# Side chains at the interface of a nanobody and a Nocardia N-acetyltransferase

The starting design was a 125-residue nanobody (VHH) modelled against a mostly helical surface of an N-acetyltransferase from Nocardia. Every structure here, and every rise, fall or lack of change in affinity, was estimated by computation and not measured.

Target sequence: MREVISAPDWNRDPGNTTTAMVVTVTDHVAALPHRWWGRALVWNPEMRGPATTFRWDLLSGIADAADADRIAEALFSVVRDEAALYFVPEASLLTANLLLAAVRGGRTLTDVLDWIHTGDLREPYRLLDMSGEDGPTADLDTFREAPAGEQAAIWAVARQAMLPLDYGPILAALGAHAGAGSTIEQLPVLGAGALAAHREIFVVEVPGTRSAGVAAALRAELLLAAHEAGLSTHVVNIGTERRSA

Starting design: QVQLQESGGGLVQPGGSLRLSCAASGFAFLIAYMSWVRQAPGEGREWVSYINVAVGLTYYADSVKGRFTIARDNVKNTLYLLMDSLKSDDTAVYYCARNRTPRPQYLTVDAIDVWGQGTQVTVSS

In silico complex, binder last:
Amino acid sequence: MREVISAPDWNRDPGNTTTAMVVTVTDHVAALPHRWWGRALVWNPEMRGPATTFRWDLLSGIADAADADRIAEALFSVVRDEAALYFVPEASLLTANLLLAAVRGGRTLTDVLDWIHTGDLREPYRLLDMSGEDGPTADLDTFREAPAGEQAAIWAVARQAMLPLDYGPILAALGAHAGAGSTIEQLPVLGAGALAAHREIFVVEVPGTRSAGVAAALRAELLLAAHEAGLSTHVVNIGTERRSA
Amino acid sequence: QVQLQESGGGLVQPGGSLRLSCAASGFAFLIAYMSWVRQAPGEGREWVSYINVAVGLTYYADSVKGRFTIARDNVKNTLYLLMDSLKSDDTAVYYCARNRTPRPQYLTVDAIDVWGQGTQVTVSS
């Protein structure tokens, strides 16, 4: 039986145009007041409720290694397995460097997922090296020098966190080139610039089991973008206790 | 201006518990990387625990793992350190701190860009 949480009082803060609101919803999107639905941005790639209204290009948030680290930490924040938690720092760093390699090499999230699936470091190393990314290449060198059992454990954790994202609707909602004919692929791509242009941002995230890590990353990036735009932000969690404000 | 103000320190018996609080202001707490650091008498500062506030990811020094819990309250912009099973060698000034970056494997005092004033914890029988 799913937990039902009473709808919050949506009128307390959004009575002005300088407030951004980030809403995380699981199964209770109907708790969002009807007057907000035409203005709400919905990210719901697993189709468990109202339709997605935008795509978020996950790689577009990465300009440097610090950005990649930030996004990877969010992606790995949903790992709960006690044995896996020991390796999360190294798996997160490994994944951050693969994401940066994709950005530097003009590659896609699908390419990153393939590198993780196959354990391929040759191409990401080459892309980072060609781009002068000395820190990230040193990180990959350190990983390759670790004992083979440790490397395998780190890969296992990276696969646990990342491979569930290899699902057409999620890839399309992340701005990747997922299968042709997806209705999500026709939606606008939003990033930090779009948030700065919207003074009344009401983002509804409907995290599924496959997309939970990406939903955490999207929320963190929206909070950062709202802060950089000088907007007050409010996070409302409905039907979940995983990340509350 | 950016400020971190600790409270909740005090005298406690071995095996006891204590909760430290850190009120944060002047920066975006919701997207911050926060740590607790301690300094025992006559010793250097030792990193204790870390949290990525936005996503709730935490790390602990081996010396406190299983005994200490870092937490936050995003409504109050407050960081916590819940300390259980306290030992005499936990006696220290405890500092609330903000990290520049989220890199966890070399969490050290060099990663800290904002410090609180500290609160004294004394574990004595």
């Amino acid at each position: 039986m799913r937990e039902v949480i009473s709808a919050p009082d949506w009128n307390r803060d959004p009575g002005n145009t300088t407030t951004a609101m980030v809403v995380t919803v699981t199964d209770h999107v109907a708790a969002l007041p009807h007057r907000w639905w035409g203005r709400a941005l919905v990210w719901n790639p697993e189709m468990r409720g109202p339709a997605t209204t935008f795509r978020w290009d996950l790689l577009s948030g990465i300009a440097d290694a610090a950005d990649a680290d930030r996004i990877a930490e969010a992606l790995f924040s949903v790992v709960r397995d006690e044995a896996a938690l020991y390796f999360v720092p190294e798996a997160s760093l490994l994944t951050a460097n693969l994401l940066l390699a994709a950005v530097r090499g003009g590659r896609t999230l699908t390419d990153v997922l393939d590198w993780i699936h196959t354990g391929d470091l040759r191409e990401p190393y080459r892309l980072l090296d060609m781009s002068g990314e000395d820190g990230p290449t040193a990180d990959l060198d350190t990983f390759r020098e670790a004992p083979a059992g440790e490397q395998a454990a780190i890969w296992a954790v990276a696969r646990q966190a990342m491979l569930p994202l290899d699902y057409g609707p999620i890839l399309a909602a992340l701005g990747a080139h997922a299968g042709a004919g997806s209705t999500i692929e026709q939606l606008p791509v939003l990033g930090a610039g779009a948030l700065a242009a919207h003074r009344e941002i009401f983002v509804v995230e409907v995290p599924g089991t496959r997309s939970a890590g990406v939903a955490a990353a999207l929320r963190a990036e929206l909070l950062l973008a709202a802060h950089e735009a000088g907007l007050s932000t409010h996070v409302v969690n409905i039907g979940t206790e995983r990340r509350s404000a | 201006q950016v400020q971190l103000q600790e409270s909740g320190g005090g005298l406690v018996q071995p095996g006891g518990s204590l909760r430290l609080s850190c009120a944060a202001s002047g920066f975006a707490f919701l997207i911050a990387y926060m740590s607790w650091v301690r300094q025992a008498p006559g010793e250097g500062r030792e990193w204790v625990s870390y949290i990525n506030v936005a996503v709730g990811l935490t790390y602990y020094a081996d010396s406190v793992k299983g005994r200490f819990t870092i937490a936050r309250d995003n409504v109050k912009n407050t960081l916590y350190l819940l300390m259980d099973s306290l030992k005499s060698d936990d006696t220290a000034v405890y500092y609330c701190a903000r990290n520049r970056t989220p890199r966890p494997q070399y969490l050290t005092v060099d990663a800290i860009d904002v410090w609180g004033q500290g609160t004294q914890v004394t574990v004595s029988s």

Residues are numbered sequentially along each chain, not by an antibody scheme.

The binder used all three complementarity-determining loops (CDRs). In CDR1, A28, L30 and I31 covered the target patch of L223, L224 and H227. In CDR2, Y50 and N52 hydrogen-bonded to target E73, V55 and L57 lay along the same helix, and Y59 touched target P89. In CDR3, P102 and P104 rested on the surface while R103 formed salt bridges with target D69 and D139.

Each mutant was made from, and compared with, the best design so far, called the parent.

## 1. A54Q + P102Y

A54Q + P102Y sharply decreased predicted affinity. In the parent, A54 of CDR2 had grazed target R219 and A220, and P102 had rested on target D69 and E73. The mutant could not be placed reliably. Both replacements added bulk, so crowding was plausible at either site.

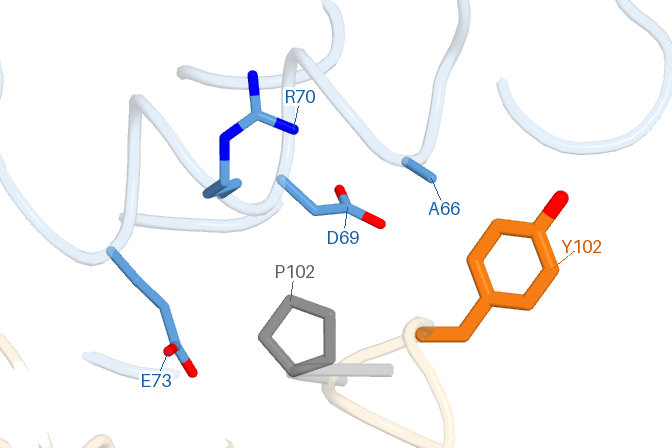
P102Y laid onto the parent's pose near target A66, D69, R70 and E73, with the old side chain gray, the new one orange and target residues blue. Each close-up shows one of several predicted models, with close polar atoms joined by dashes; the text counts only contacts that most of the models share.

## 2. L30E

The predicted effect of L30E was positive, and this mutant became the parent. Leucine had touched only target L223. Glutamate kept that contact, lay against target H227, and hydrogen-bonded to both H227 and target T233. It probably suited this edge of a hydrophobic patch because its carbon stem could pack while its carboxylate reached polar neighbours. Binder P102 lost its contact with target E73.

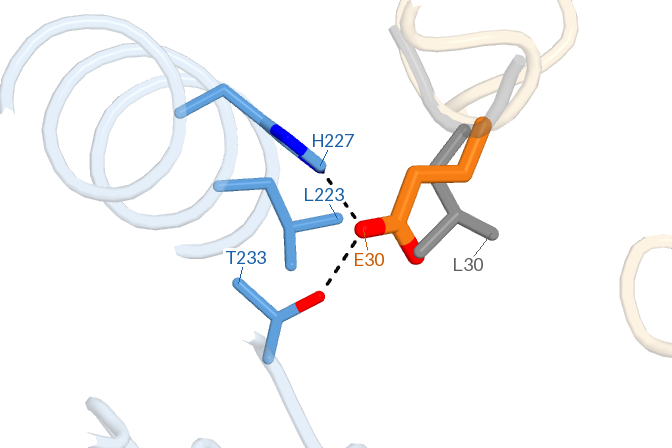
L30E beside target L223, H227 and T233.

## 3. Q105M + Y106Q

With Q105M + Y106Q in CDR3, predicted affinity increased, and both replacements were carried forward. Q105 had only brushed target L93, whereas methionine settled against target P89, E90 and L93. Position 106 gave up a marginal contact with target D139, and binder T101 gained one with target A66. Methionine's flexible, nonpolar chain offered a likely explanation, although neither replacement was tested alone.

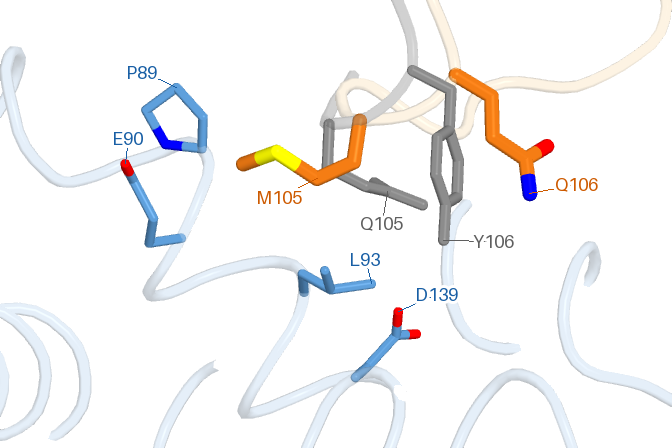
Q105M + Y106Q with target P89, E90, L93 and D139.

## 4. Y59W + R103F

Y59W + R103F was much less likely to bind, by the model. Tryptophan touched target P89 as tyrosine had. F103 also reached P89 and made a backbone hydrogen bond to target E73, but the salt bridges to target D69 and D139 were gone. Added packing, including binder L57 on target F76, apparently could not make up for leaving this acidic patch without a positive partner. The tryptophan may also have contributed.

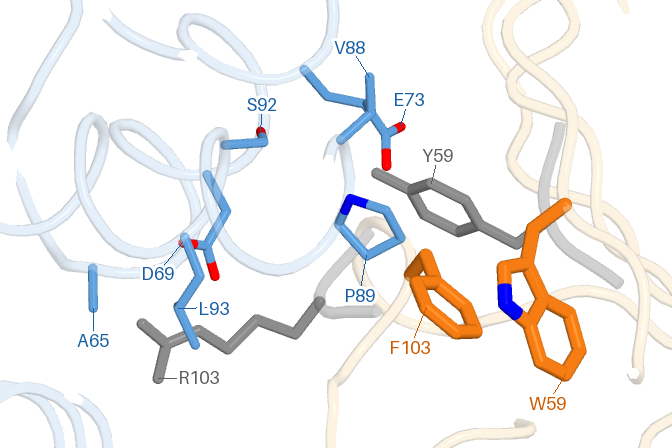
Y59W + R103F among target A65, D69, E73, V88, P89, S92 and L93.

## 5. V55M + M105Y

Predicted affinity was far lower for V55M + M105Y. V55 had sat against target A74 and S77, and M105 against target P89, E90 and L93. No dependable binding arrangement emerged, so contacts could not show whether the longer chain in CDR2 or the rigid ring in CDR3 was responsible.

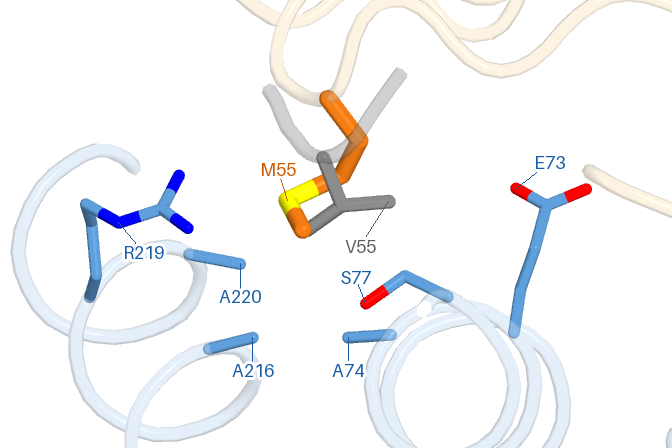
V55M near target E73, A74, S77, A216, R219 and A220.

## 6. Y33F + A54G

Y33F + A54G had a negative predicted effect. In CDR1, phenylalanine packed against target R70, which tyrosine had only skimmed. G54 kept the backbone hydrogen bond to target R219 that alanine made in this parent, but binder L57 lost contact with target S77. Glycine's flexibility may have loosened CDR2, though removing the tyrosine hydroxyl could also have mattered.

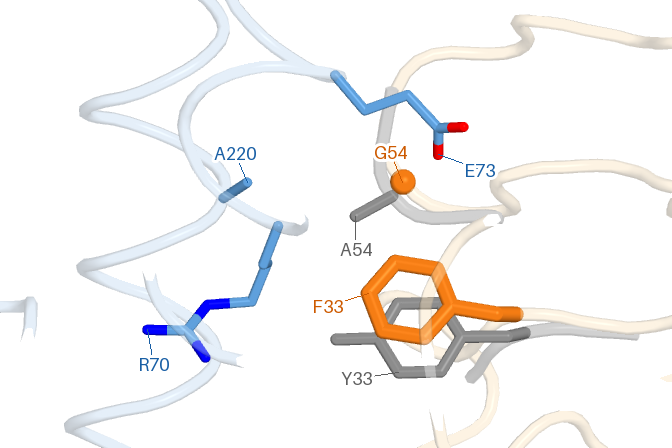
Y33F + A54G with target R70, E73 and A220.

## 7. Y50R + A54K

After Y50R + A54K, predicted affinity fell steeply. Y50 had packed against and hydrogen-bonded to target E73, and the A54 backbone had bonded to target R219. The model found no convincing placement for the mutant. Arginine can pair with glutamate but may have fitted poorly in the ring's place, and lysine may have been crowded or repelled near R219.

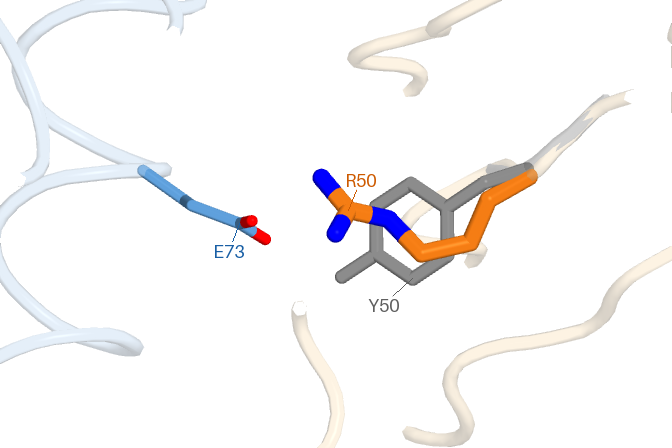
Y50R laid onto the parent's pose beside target E73.

## 8. A32S + T101N

A32S + T101N left predicted affinity essentially unchanged, and the parent was retained. Neither alanine nor serine at CDR1 position 32 engaged the target consistently, and asparagine at CDR3 position 101 touched target A66 just as threonine had. These modest changes seemed to leave the interface intact.

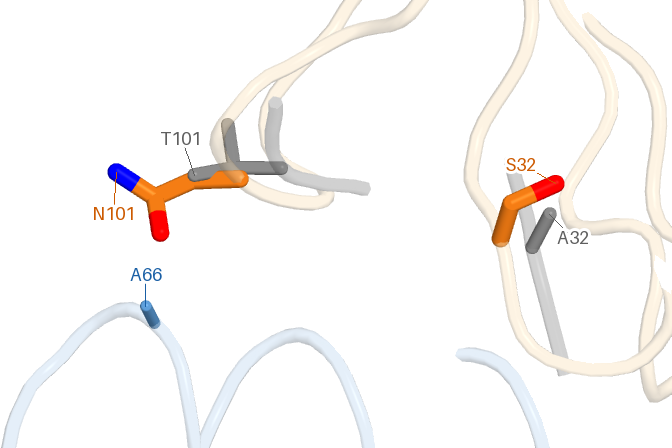
A32S + T101N with target A66.

## 9. P102Q + R103Y

The predicted effect of P102Q + R103Y was strongly negative. In this parent, P102 lay against target D69 and R70, next to the salt bridges from R103 to target D69 and D139. The mutant's position on the target was uncertain. Losing proline's backbone restraint, arginine's charge or both could have unsettled CDR3.

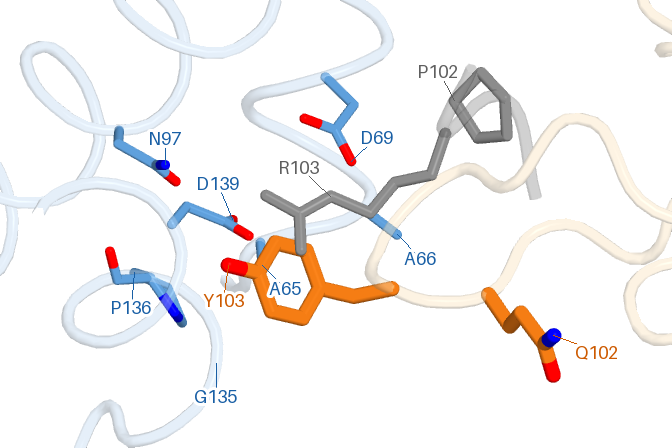
P102Q + R103Y laid onto the parent's pose near target A66, D69, N97 and D139.

## 10. T101G

T101G was about neutral for predicted affinity and was not kept. Removing the side chain ended its contact with target A66, while binder framework residue K65 gained one with target Y86. Together with mutant 8, this suggested that the interface depended little on threonine here.

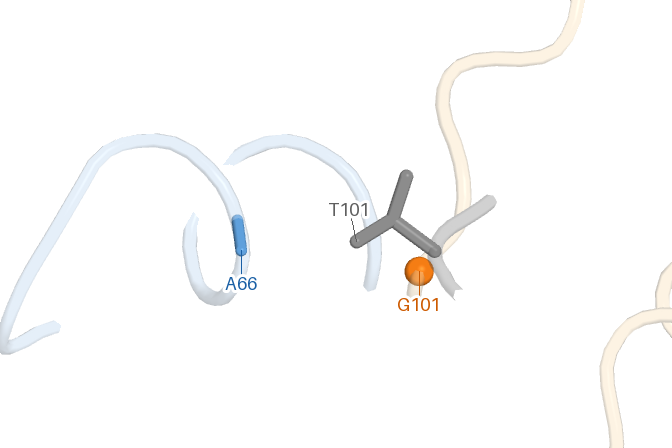
T101G beside target A66.

## 11. V55T + R103G

By the model, V55T + R103G made binding far less likely. No reliable complex was available to compare with the parent. Threonine resembles valine in shape but introduced a hydroxyl where V55 had met target A74 and S77, and glycine removed the charge that had paired with target D69 and D139. Either could have been costly.

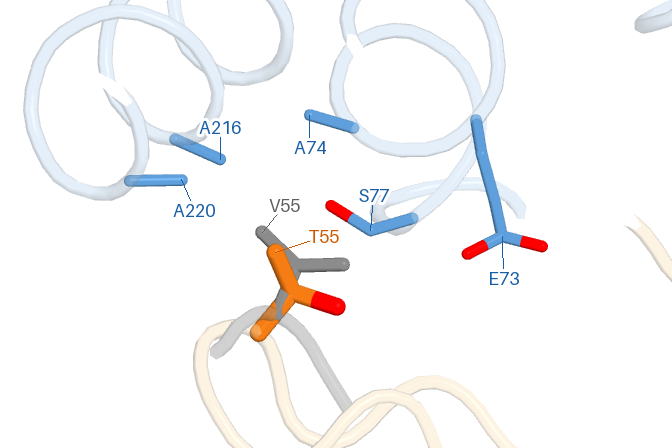
V55T near target E73, A74, S77, A216 and A220.

## 12. V55H + R103Y

V55H + R103Y produced a large decrease in predicted affinity. The binder adopted a different pose. H55 left valine's site at target A74 and S77, packed against target A65, D69 and L93, and hydrogen-bonded to target D69, N97 and D139. Y103, lacking arginine's salt bridges, touched target E90 and bonded to the backbone of target F143. These new contacts evidently did not compensate for losing the parent's arrangement.

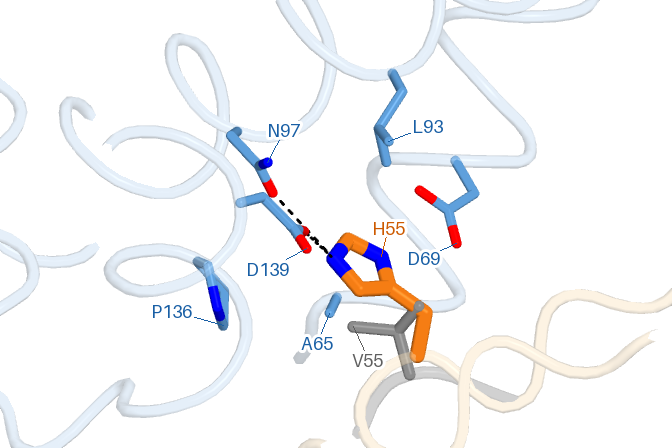
V55H, with the parent laid onto the new pose, among target A65, D69, L93, N97, P136 and D139.

## 13. R103G + M105R

Predicted affinity was higher with R103G + M105R, which became the parent. G103 gave up the salt bridges to target D69 and D139 and made a backbone hydrogen bond to target E73. R105 lost methionine's contacts with target P89 and E90, but stayed against target L93 and took over the D139 salt bridge. Binder L57, P102 and P104 gained contacts with target F76, A66 and P89, respectively.

The positive charge had in effect moved along the loop, and glycine perhaps let the backbone settle closer. R103G had also appeared in mutant 11, with V55T and no substitute charge, so its value may have depended on its partner.

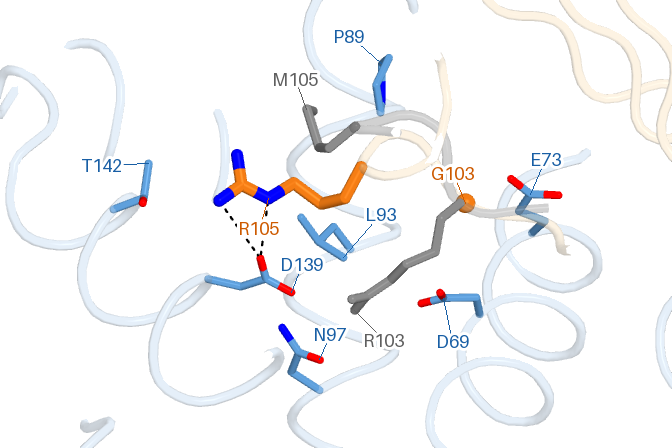
R103G + M105R among target D69, E73, P89, L93 and D139.

## 14. A54Y + R105N

A54Y + R105N greatly lowered predicted affinity. Where alanine had offered a backbone hydrogen bond to target R219, tyrosine bonded to that residue and packed against target R219, A220 and L223. However, binder I31 lost target L224, and binder L57 lost target F76 and S77, as though the ring had wedged the surfaces apart. N105 still touched target L93 but replaced the salt bridge to target D139 with a hydrogen bond, another possible cost.

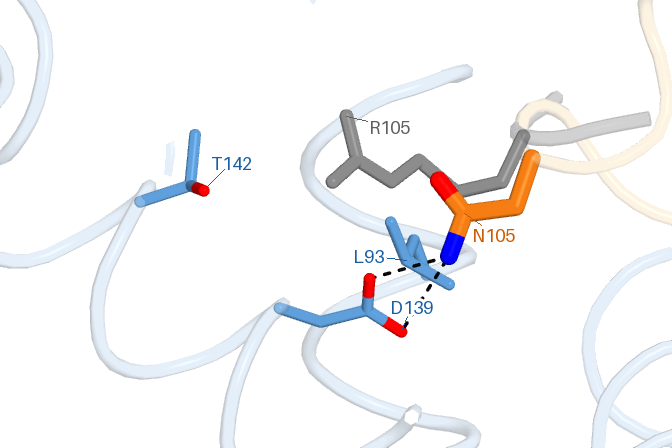
R105N with target L93, D139 and T142.

## 15. G103T + P104V

For G103T + P104V, the predicted effect was negative. Threonine lost glycine's backbone hydrogen bond and scarcely reached target E73. Valine preserved proline's contacts with target P89 and L93, but binder P102 separated from target A66. Glycine and proline favor distinctive backbone shapes, which two branched residues may have been unable to reproduce.

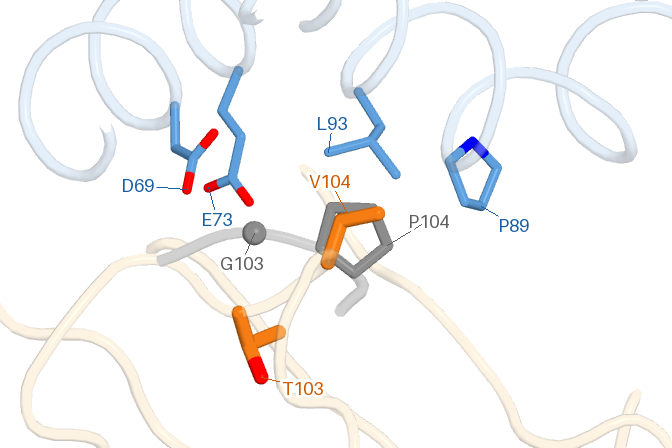
G103T + P104V near target D69, E73, P89 and L93.

## 16. V55H

V55H alone decreased predicted affinity sharply. Valine had nestled among target A74, S77 and A216. Histidine kept the first two contacts but touched target E73 instead of A216. This site, lined by small residues, seemed to prefer a compact nonpolar side chain to a larger polar ring, consistent with every earlier mutant at position 55.

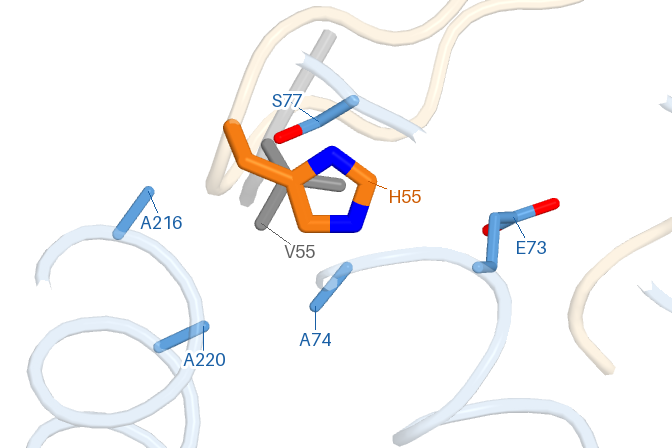
V55H among target E73, A74, S77, A216 and A220.

## 17. Y50N

The Y50N mutant was less likely to bind, by the model. Tyrosine had both packed against and hydrogen-bonded to target E73, whereas asparagine made no lasting contact. Binder V55 picked up E73, but binder A54, L57 and P104 lost their respective contacts with target R219, S77 and P89. Asparagine was probably too short to stand in for a ring that also steadied the surrounding interface.

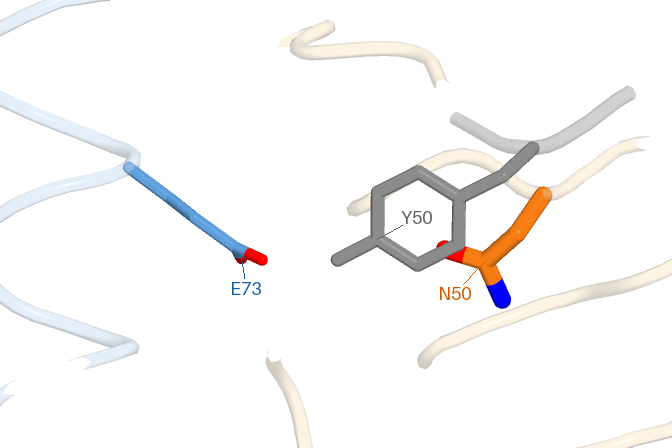
Y50N beside target E73.

## The final design and what the target favored

The best design was mutant 13, with predicted affinity far higher than that of the start. Its net replacements were L30E + R103G + Q105R + Y106Q.

Final design: QVQLQESGGGLVQPGGSLRLSCAASGFAFEIAYMSWVRQAPGEGREWVSYINVAVGLTYYADSVKGRFTIARDNVKNTLYLLMDSLKSDDTAVYYCARNRTPGPRQLTVDAIDVWGQGTQVTVSS

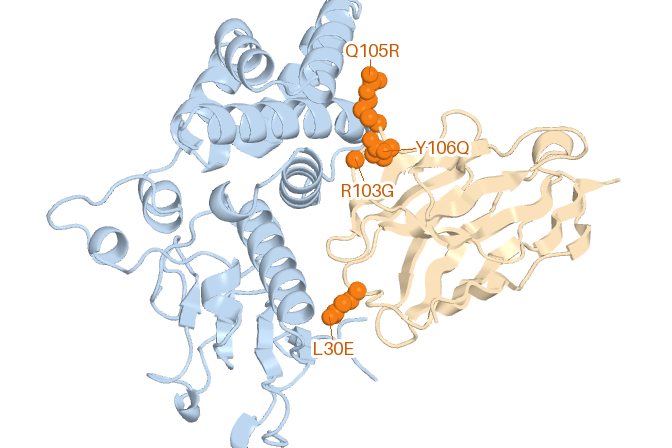
The final complex, with the target pale blue, the binder pale orange and side chains that differ from the start as orange spheres.

The predictions favored surrounding target E73 with hydrogen bonds, supplied in the confidently modelled final interface by binder Y50, N52, Y59 and the G103 backbone. Nearby, they favored compact, nonpolar V55 against target A74, S77 and A216, with L57 alongside. In CDR1, I31 covered target L223 and L224, while glutamate was preferred to leucine at position 30, within reach of target H227 and T233.

In CDR3, the predictions favored a positive side chain near target D139, best supplied by R105 together with G103, with P102 and P104 packing on either side of the glycine. Binder positions 32 and 101 tolerated the replacements tried.

The predictions argued against shortening Y50 or placing a bulky polar ring at position 55. Less certainly, because those replacements came in pairs, they also argued against replacing A54, removing the prolines at 102 and 104, or leaving target D139 without a charged partner.